User: The target is a DUF3785 domain-containing protein from Eubacteriales: MSYKFTFEEKEYDLNEEKLVGFFNDEENEILGIDENKILDMLNNSTEVDFEKTYYKEVCENCLAGKAEKKKVFDYLEYYFYVYSKNGTYVSSNISNEYDGLSFTRLERQKTVDTSYIVTINVCAHCGDFTIEIEKFEL

The starting minibinder, 82 residues long, is: QSPIEKDLEKKFERAKEAVEKDAGSEKAKLLFLKFMKKVAKAAAEGDASPEMIQAALALVSESKYDNKQIRYYADKLRNFLQ

Predicted structure:
């Protein structure tokens, strides 16, 4: 499975070979989600909107900017929510099926009980990426 | 001004606008968490001004968000001011 997008006239291809880390909240692991599920959610959404960000850590794969002695390095990031019931994935706020819904409404209906934020972080130079999932209560 | 500081200002303005429009919205909460993670990291690395840290804490108060992650980041920011 892959998710392809363009940012500032450059094409990116998020796929299994580019995934360098998948971090599911060790203390609050959500079941029923893996890389393919996340990429499928992105492919089926009209809400995906990566944005440029900067970190002091160079990309360990391509080391872009290190030889030029840069102090900050370019990344792309996207955040979204996923929801679970009894520790297993149920839904996401970026799904088309959740148009007009909310976590609060679904929680009142007992369809979900926990929310998580998913962070996708992409090296702007080589496209290597990480997925981090962490419990987030509002 | 560094790219990190400019990025923080941009993320702050997006989070503030969303919170003022509807703090209870999922979009506002998402943008706010994104901003809080960034400013806390930047503060720890010496890349966030005291003015930005104070602005972040004021937005925490205005939003009335009260969860563990927001309290964690807010506490870290208060420590960097002192």
């Amino acid at each position: 499975m892959s998710y392809k997008f363009t940012f500032e006239e450059k094409e990116y291809d998020l796929n299994e070979e580019k995934l360098v880390g998948f971090f599911n909240d060790e203390e609050n692991e959500i079941l029923g989600i893996d890389e393919n599920k996340i990429l499928d959610m992105l492919n089926n959404s009209t809400e995906v909107d990566f944005e440029k960000t900067y970190y002091k850590e160079v990309c360990e794969n391509c080391l872009a900017g290190k030889a030029e002695k840069k102090k900050v390095f370019d990344y792309l990031e996207y955040y979204f929510y996923v929801y679970s019931k009894n520790g297993t994935y149920v839904s996401s706020n970026i799904s088309n099926e959740y148009d007009g819904l909310s976590f609060t409404r679904l929680e009142r209906q007992k369809t979900v009980d926990t929310s998580y934020i998913v962070t996708i972080n992409v090296c702007a130079h080589c496209g290597d990426f990480t997925i981090e999932i962490e419990k987030f209560e509002l | 001004q560094s790219p990190i500081e400019k990025d923080l200002e941009k993320k702050f303005e997006r989070a503030k606008e969303a919170v003022e429009k509807d703090a209870g919205s999922e979009k506002a909460k998402l943008l706010f968490l994104k901003f809080m993670k960034k400013v806390a990291k930047a503060a720890a690395e010496g890349d966030a001004s005291p003015e930005m840290i104070q602005a972040a804490l004021a937005l925490v108060s205005e939003s009335k968000y009260d969860n563990k992650q927001i309290r964690y980041y807010a506490d870290k920011l208060r420590n960097f001011l002192q």

Where do they meet?

Reply: Mainly on the target's strands, where tyrosines such as Y54, Y55, Y79 and Y81 lie among acidic E51, E77, E132 and E134. Binder helix 2 supplies most contacts, helped by helices 1 and 4. All structures and binding changes here are computed, with no measurement to confirm them. Each step makes replacements in the reference, the best binder so far.

User: First come K to N at position 37 and E to Y at position 45. K37 forms salt bridges with target E132 and E134; E45 touches target K56, near E57. True or false: predicted binding suffers.

Reply: True, severely, and no reliable pose emerges. Losing the salt bridges may matter, but either replacement could be responsible.

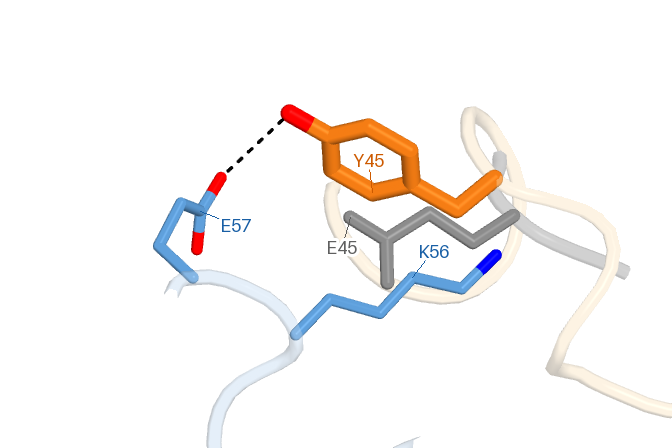
E to Y at position 45 near target K56 and E57, with old side chain gray, new orange and target blue. These views use one predicted model apiece and draw its polar contacts as dashes; the text follows the consensus of the predictions, so the two can differ.

User: Next, L to Y at position 30, which rests against target Y79, Y81 and I117, plus E to R at position 45, beside target K56. Is the modelled binder less sticky?

Reply: Yes, far less, with no dependable placement. Tyrosine may crowd its site, or arginine may repel K56.

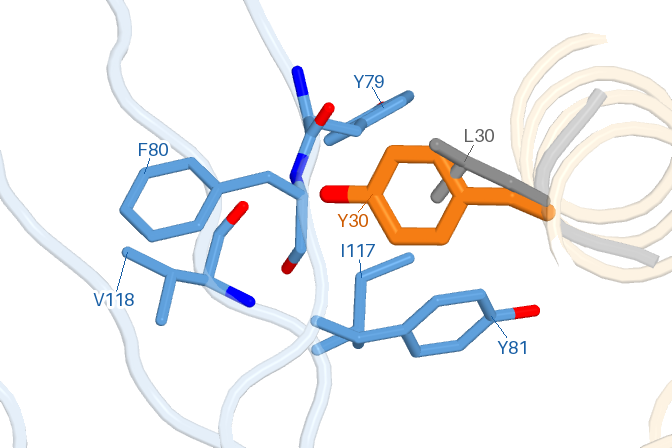
L to Y at position 30, overlaid on the earlier pose, with target Y79, Y81 and I117.

User: Take K to E at position 34 and D to N at position 47. They lose salt bridges to target E51 and K56, respectively. What happens to predicted affinity?

Reply: It stays about level, so the reference stands. E34 still touches target Y79 but faces like-charged E51, while N47 only grazes K56. Neither bridge seems essential.

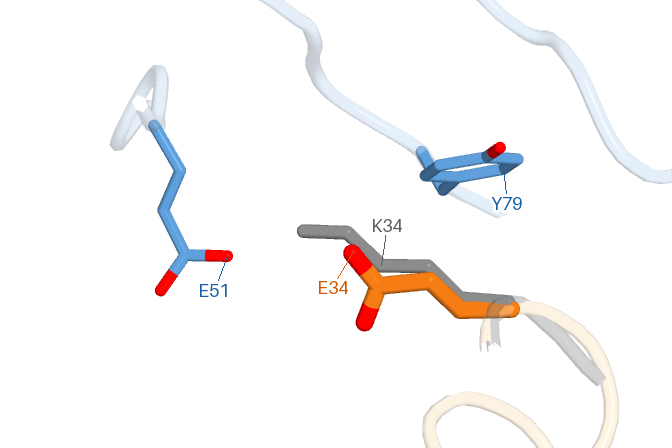
K to E at position 34, with target E51 and Y79.

User: Sort I to E at position 70, which has no consistent target contact: stronger, weaker or unchanged?

Reply: Much weaker in prediction, with no trustworthy pose. Contacts don't explain it; perhaps isoleucine supports the binder's own fold.

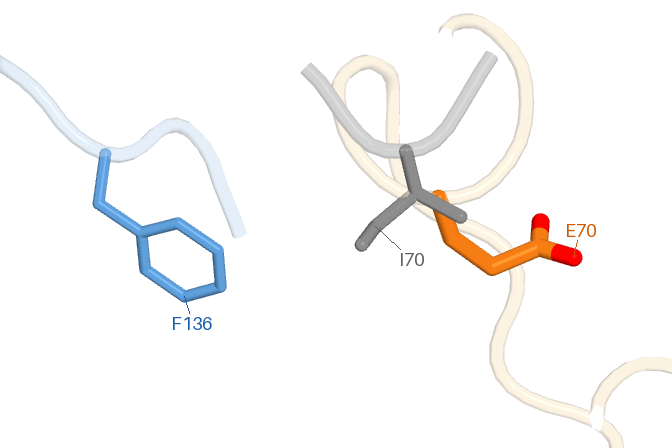
I to E at position 70, with target F136.

User: Consider P to W at position 3, against target Y54 and V72, and K to W at position 11, paired with target E51. Might they be expected to bind more poorly?

Reply: Yes, poorer binding is expected. W3 keeps the same neighbors, while W11 trades its salt bridge for target Y79. Binder K29 and L33 also lose contacts, so the added bulk may disturb the fit.

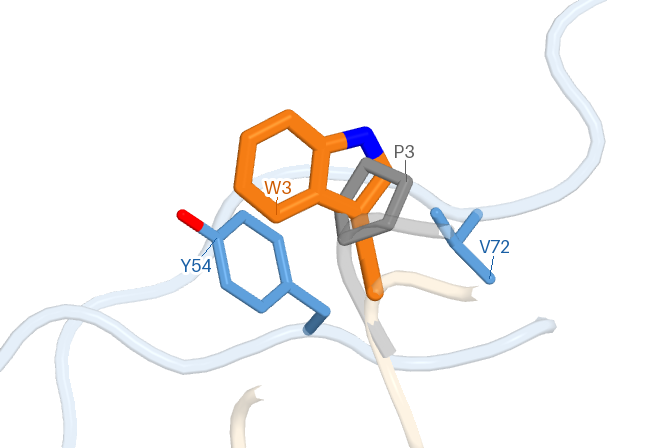
P to W at position 3, with target Y54 and V72.

User: Now K to R at position 37, the partner of target E132 and E134. True or false: this costs predicted binding.

Reply: True. Arginine keeps E134 and hydrogen-bonds to target T119, but loses E132. That exchange may contribute, without necessarily being the whole cause.

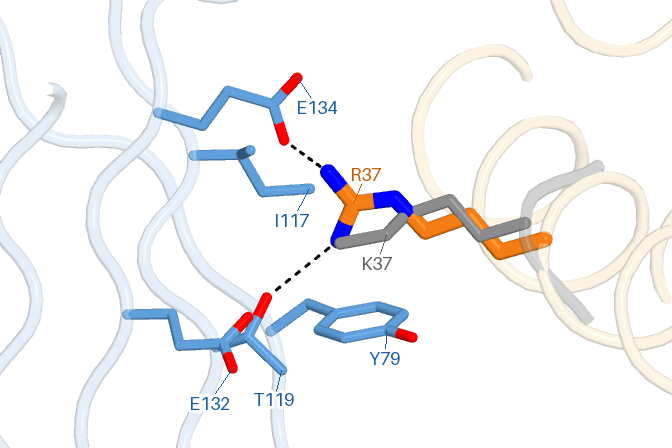
K to R at position 37, with target T119, E132 and E134.

User: With L to F at position 30, amid target Y79, Y81 and I117, does modelled stickiness drop?

Reply: Yes, sharply, and the binder has no convincing pose. Together with the tyrosine variant, this suggests a rigid ring does not fit here.

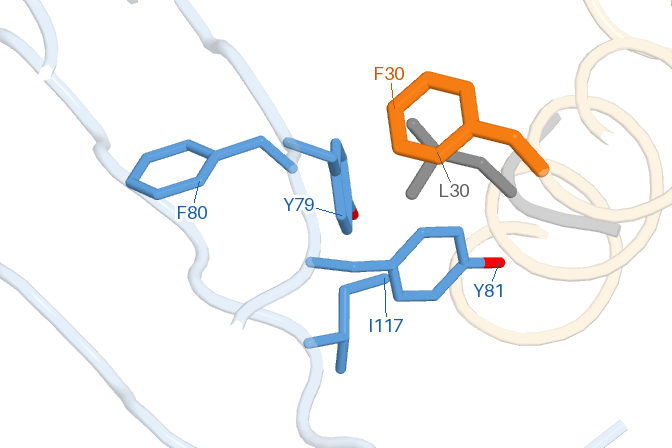
L to F at position 30, with target Y79, Y81 and I117.

User: What does E to D at position 45 do to predicted affinity? E45 touches target K56, shares a backbone hydrogen bond with it, and sits near E57.

Reply: It raises it, and this becomes the reference. D45 loses the hydrogen bond but remains by K56 and E57. Binder I4, K37 and Y65 gain contacts while others fade, so the shorter side chain may let the binder settle differently.

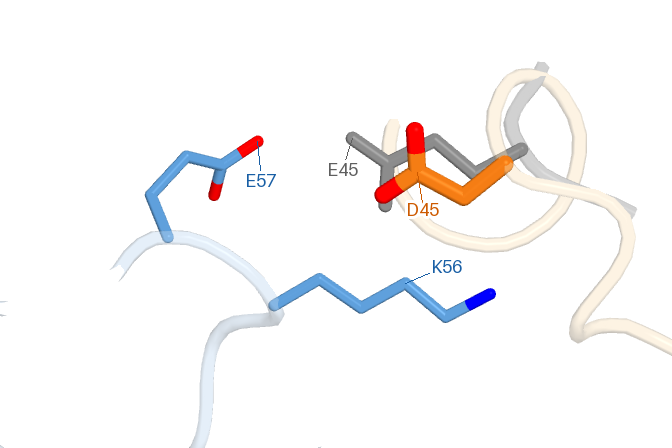
E to D at position 45, with target K56 and E57.

User: Sort K to L at position 41 with N to H at position 67. K41 touches target Y55 and pairs with E57; N67 hydrogen-bonds to target E137's backbone. Stronger, weaker or unchanged?

Reply: Weaker, as computed. L41 keeps Y55 but loses E57; H67 keeps the hydrogen bond and reaches target F136. The missing salt bridge is a plausible cause, though not isolated.

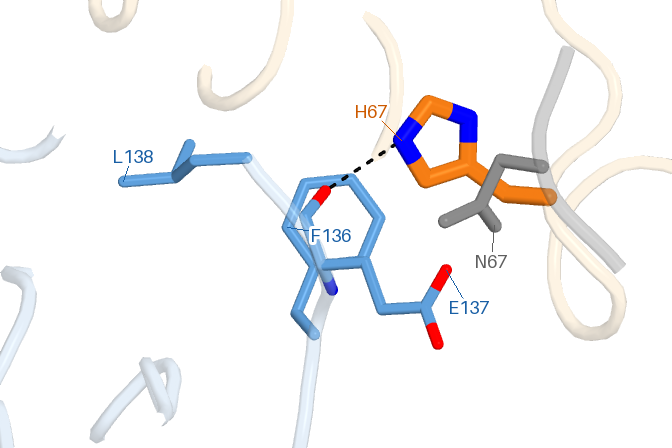
N to H at position 67, with target F136, E137 and L138.

User: Next are D to Y at position 47, paired with target K56, and K to E at position 68, which lacks a regular partner. Should we expect poorer binding?

Reply: No, better binding is predicted, and both enter the reference. Y47 reaches target V72, E68 just brushes E137, and binder I4 gains target Y55. Added nonpolar contact may help, but the credit cannot be divided.

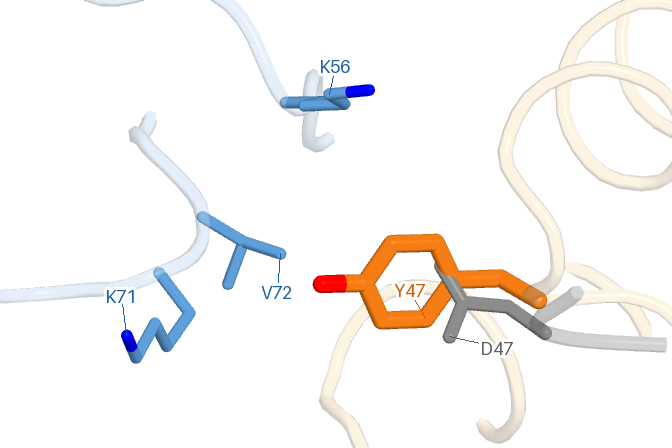
D to Y at position 47, with target K56, K71 and V72.

User: On this reference, take K to R at position 37 again, where lysine bridges target E132 and E134. True or false: predicted binding falls.

Reply: False; it is roughly retained, and lysine stays. Arginine again exchanges E132 for T119, and also touches target Y79. The cost of that exchange evidently depends on context.

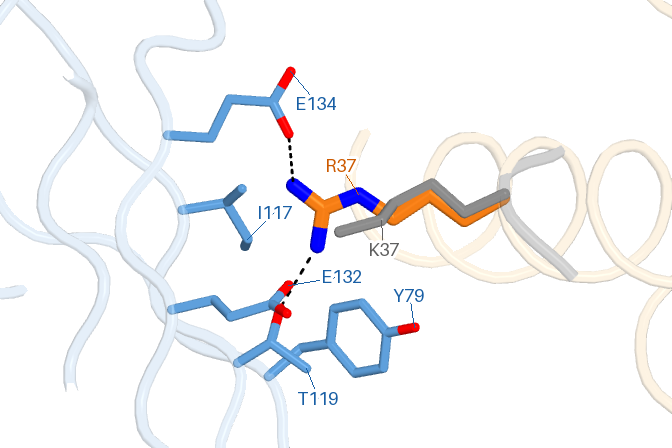
K to R at position 37, with target Y79, T119, E132 and E134.

User: Now I to F at position 4, against target Y54, Y55 and V72, and L to E at position 33, against target I117 and F136. Less sticky in the model?

Reply: Yes, much less. F4 loses Y55 and E33 loses I117. Charge on a hydrophobic patch is probably costly, though the larger ring may share the blame.

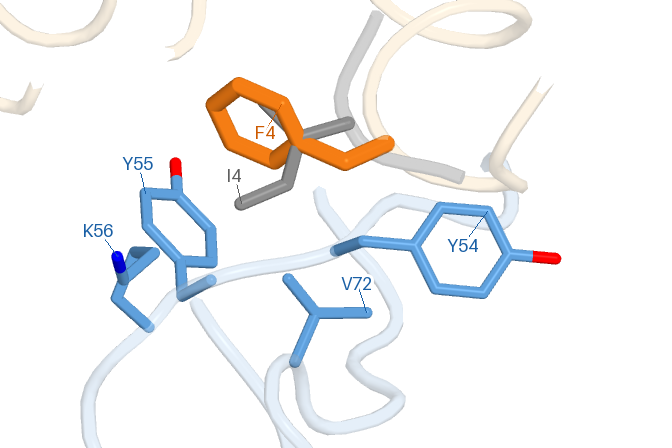
I to F at position 4, with target Y54, Y55 and V72.

User: Take P to L at position 3, against target Y54 and V72, and Q to L at position 69, which touches target F136 and hydrogen-bonds to K135's backbone. What happens to predicted affinity?

Reply: It rises greatly, giving a new reference. L3 keeps its neighbors, while L69 gives up the hydrogen bond and lies against E134 and F136. Leucine may cover these surfaces better; neither replacement is tested alone.

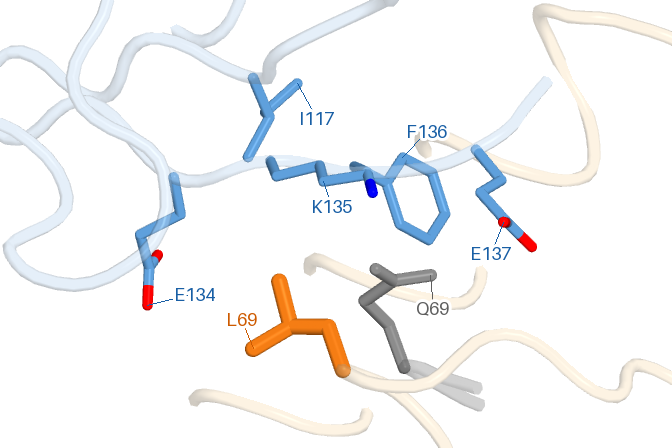
Q to L at position 69, with target E134, K135 and F136.

User: Sort L to M at position 30, against target Y79, Y81 and I117, with L to F at position 33, against I117 and F136. Stronger, weaker or unchanged?

Reply: Essentially unchanged in prediction, so both leucines stay. M30 adds target F80 and F33 adds Y79, which binder K37 loses. Flexible methionine seems to fit where rings do not.

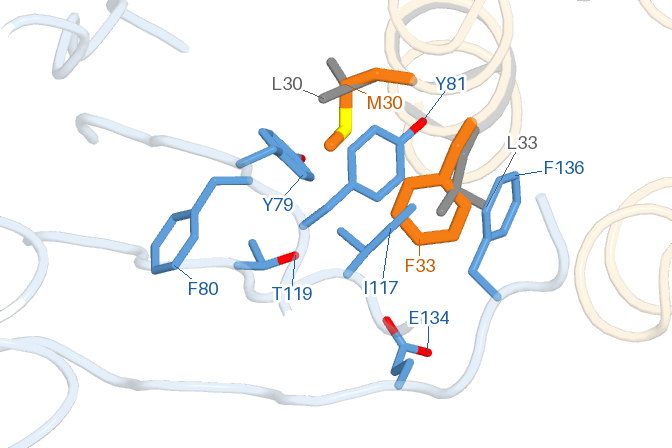
L to M at position 30 and L to F at position 33, with target Y79, Y81, I117 and F136.

User: Consider L to K at position 33, on target I117 and F136, and K to E at position 34, paired with target E51. Might binding be poorer?

Reply: Yes, far poorer binding is predicted. K33 keeps the same nonpolar neighbors and E34 faces E51. Since E34 is tolerated in an earlier design, charge at 33 is the likelier problem.

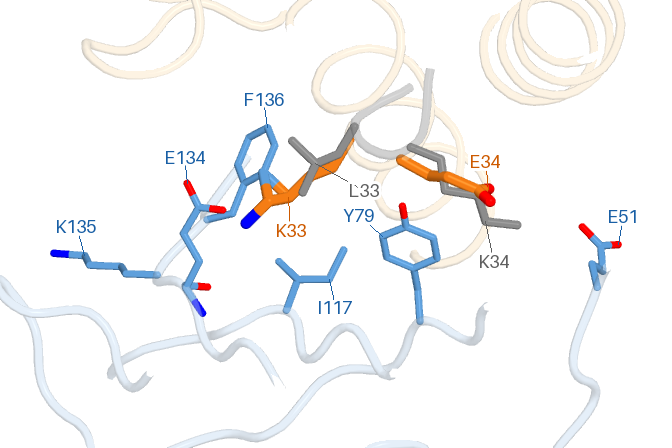
L to K at position 33 and K to E at position 34, with target E51, I117 and F136.

User: Take L to F at position 33, again on target I117 and F136, with Y to K at position 65, which has no persistent partner. True or false: predicted binding is lost.

Reply: False; it holds about steady, and neither is kept. K65 hydrogen-bonds to target L138's backbone. F33 again gains Y79 as binder K37 loses it, perhaps an even trade.

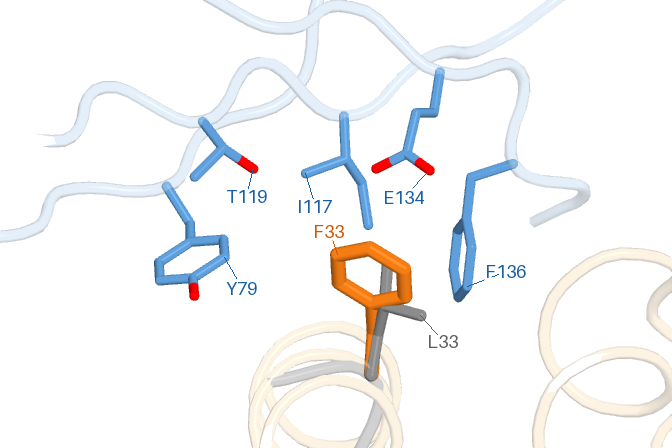
L to F at position 33, with target Y79, I117 and F136.

User: Which design is best overall?

Reply: The one carrying L3, D45, Y47, E68 and L69, with a confidently modelled interface and far better predicted binding than the start: QSLIEKDLEKKFERAKEAVEKDAGSEKAKLLFLKFMKKVAKAAADGYASPEMIQAALALVSESKYDNELIRYYADKLRNFLQ

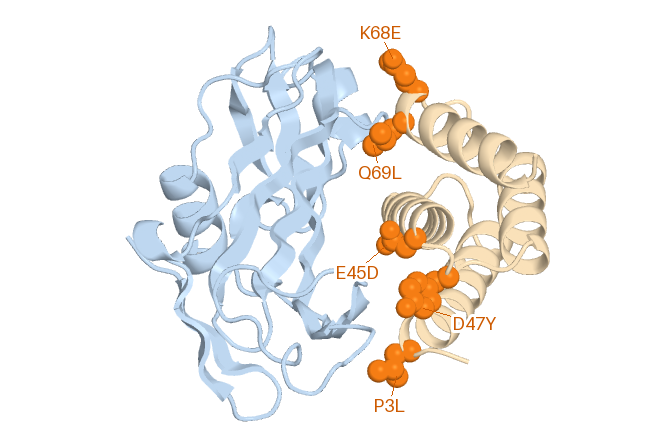
The final complex, target pale blue and binder pale orange, with changed side chains as orange spheres.

User: What does this target want from a binder?

Reply: The predictions favor a hydrophobic center: a non-aromatic chain such as leucine at binder position 30, against target Y79, Y81 and I117, and leucine or phenylalanine at 33, against I117 and F136. On the flanks they favor binder L3 and I4 at target Y54 and V72, and L69 at F136. Near target K56 they favor short D45, and Y47, which arrives together with E68.

They also favor keeping binder K37 toward target E132 and E134, and probably K11 toward E51 and K41 toward E57; the salt bridges at 34 and 47 appear dispensable. Avoid rings at 30, charge at 33 and glutamate at 70, and be wary of large aromatics in helix 1, though these and the charges at 33 appear only in paired replacements.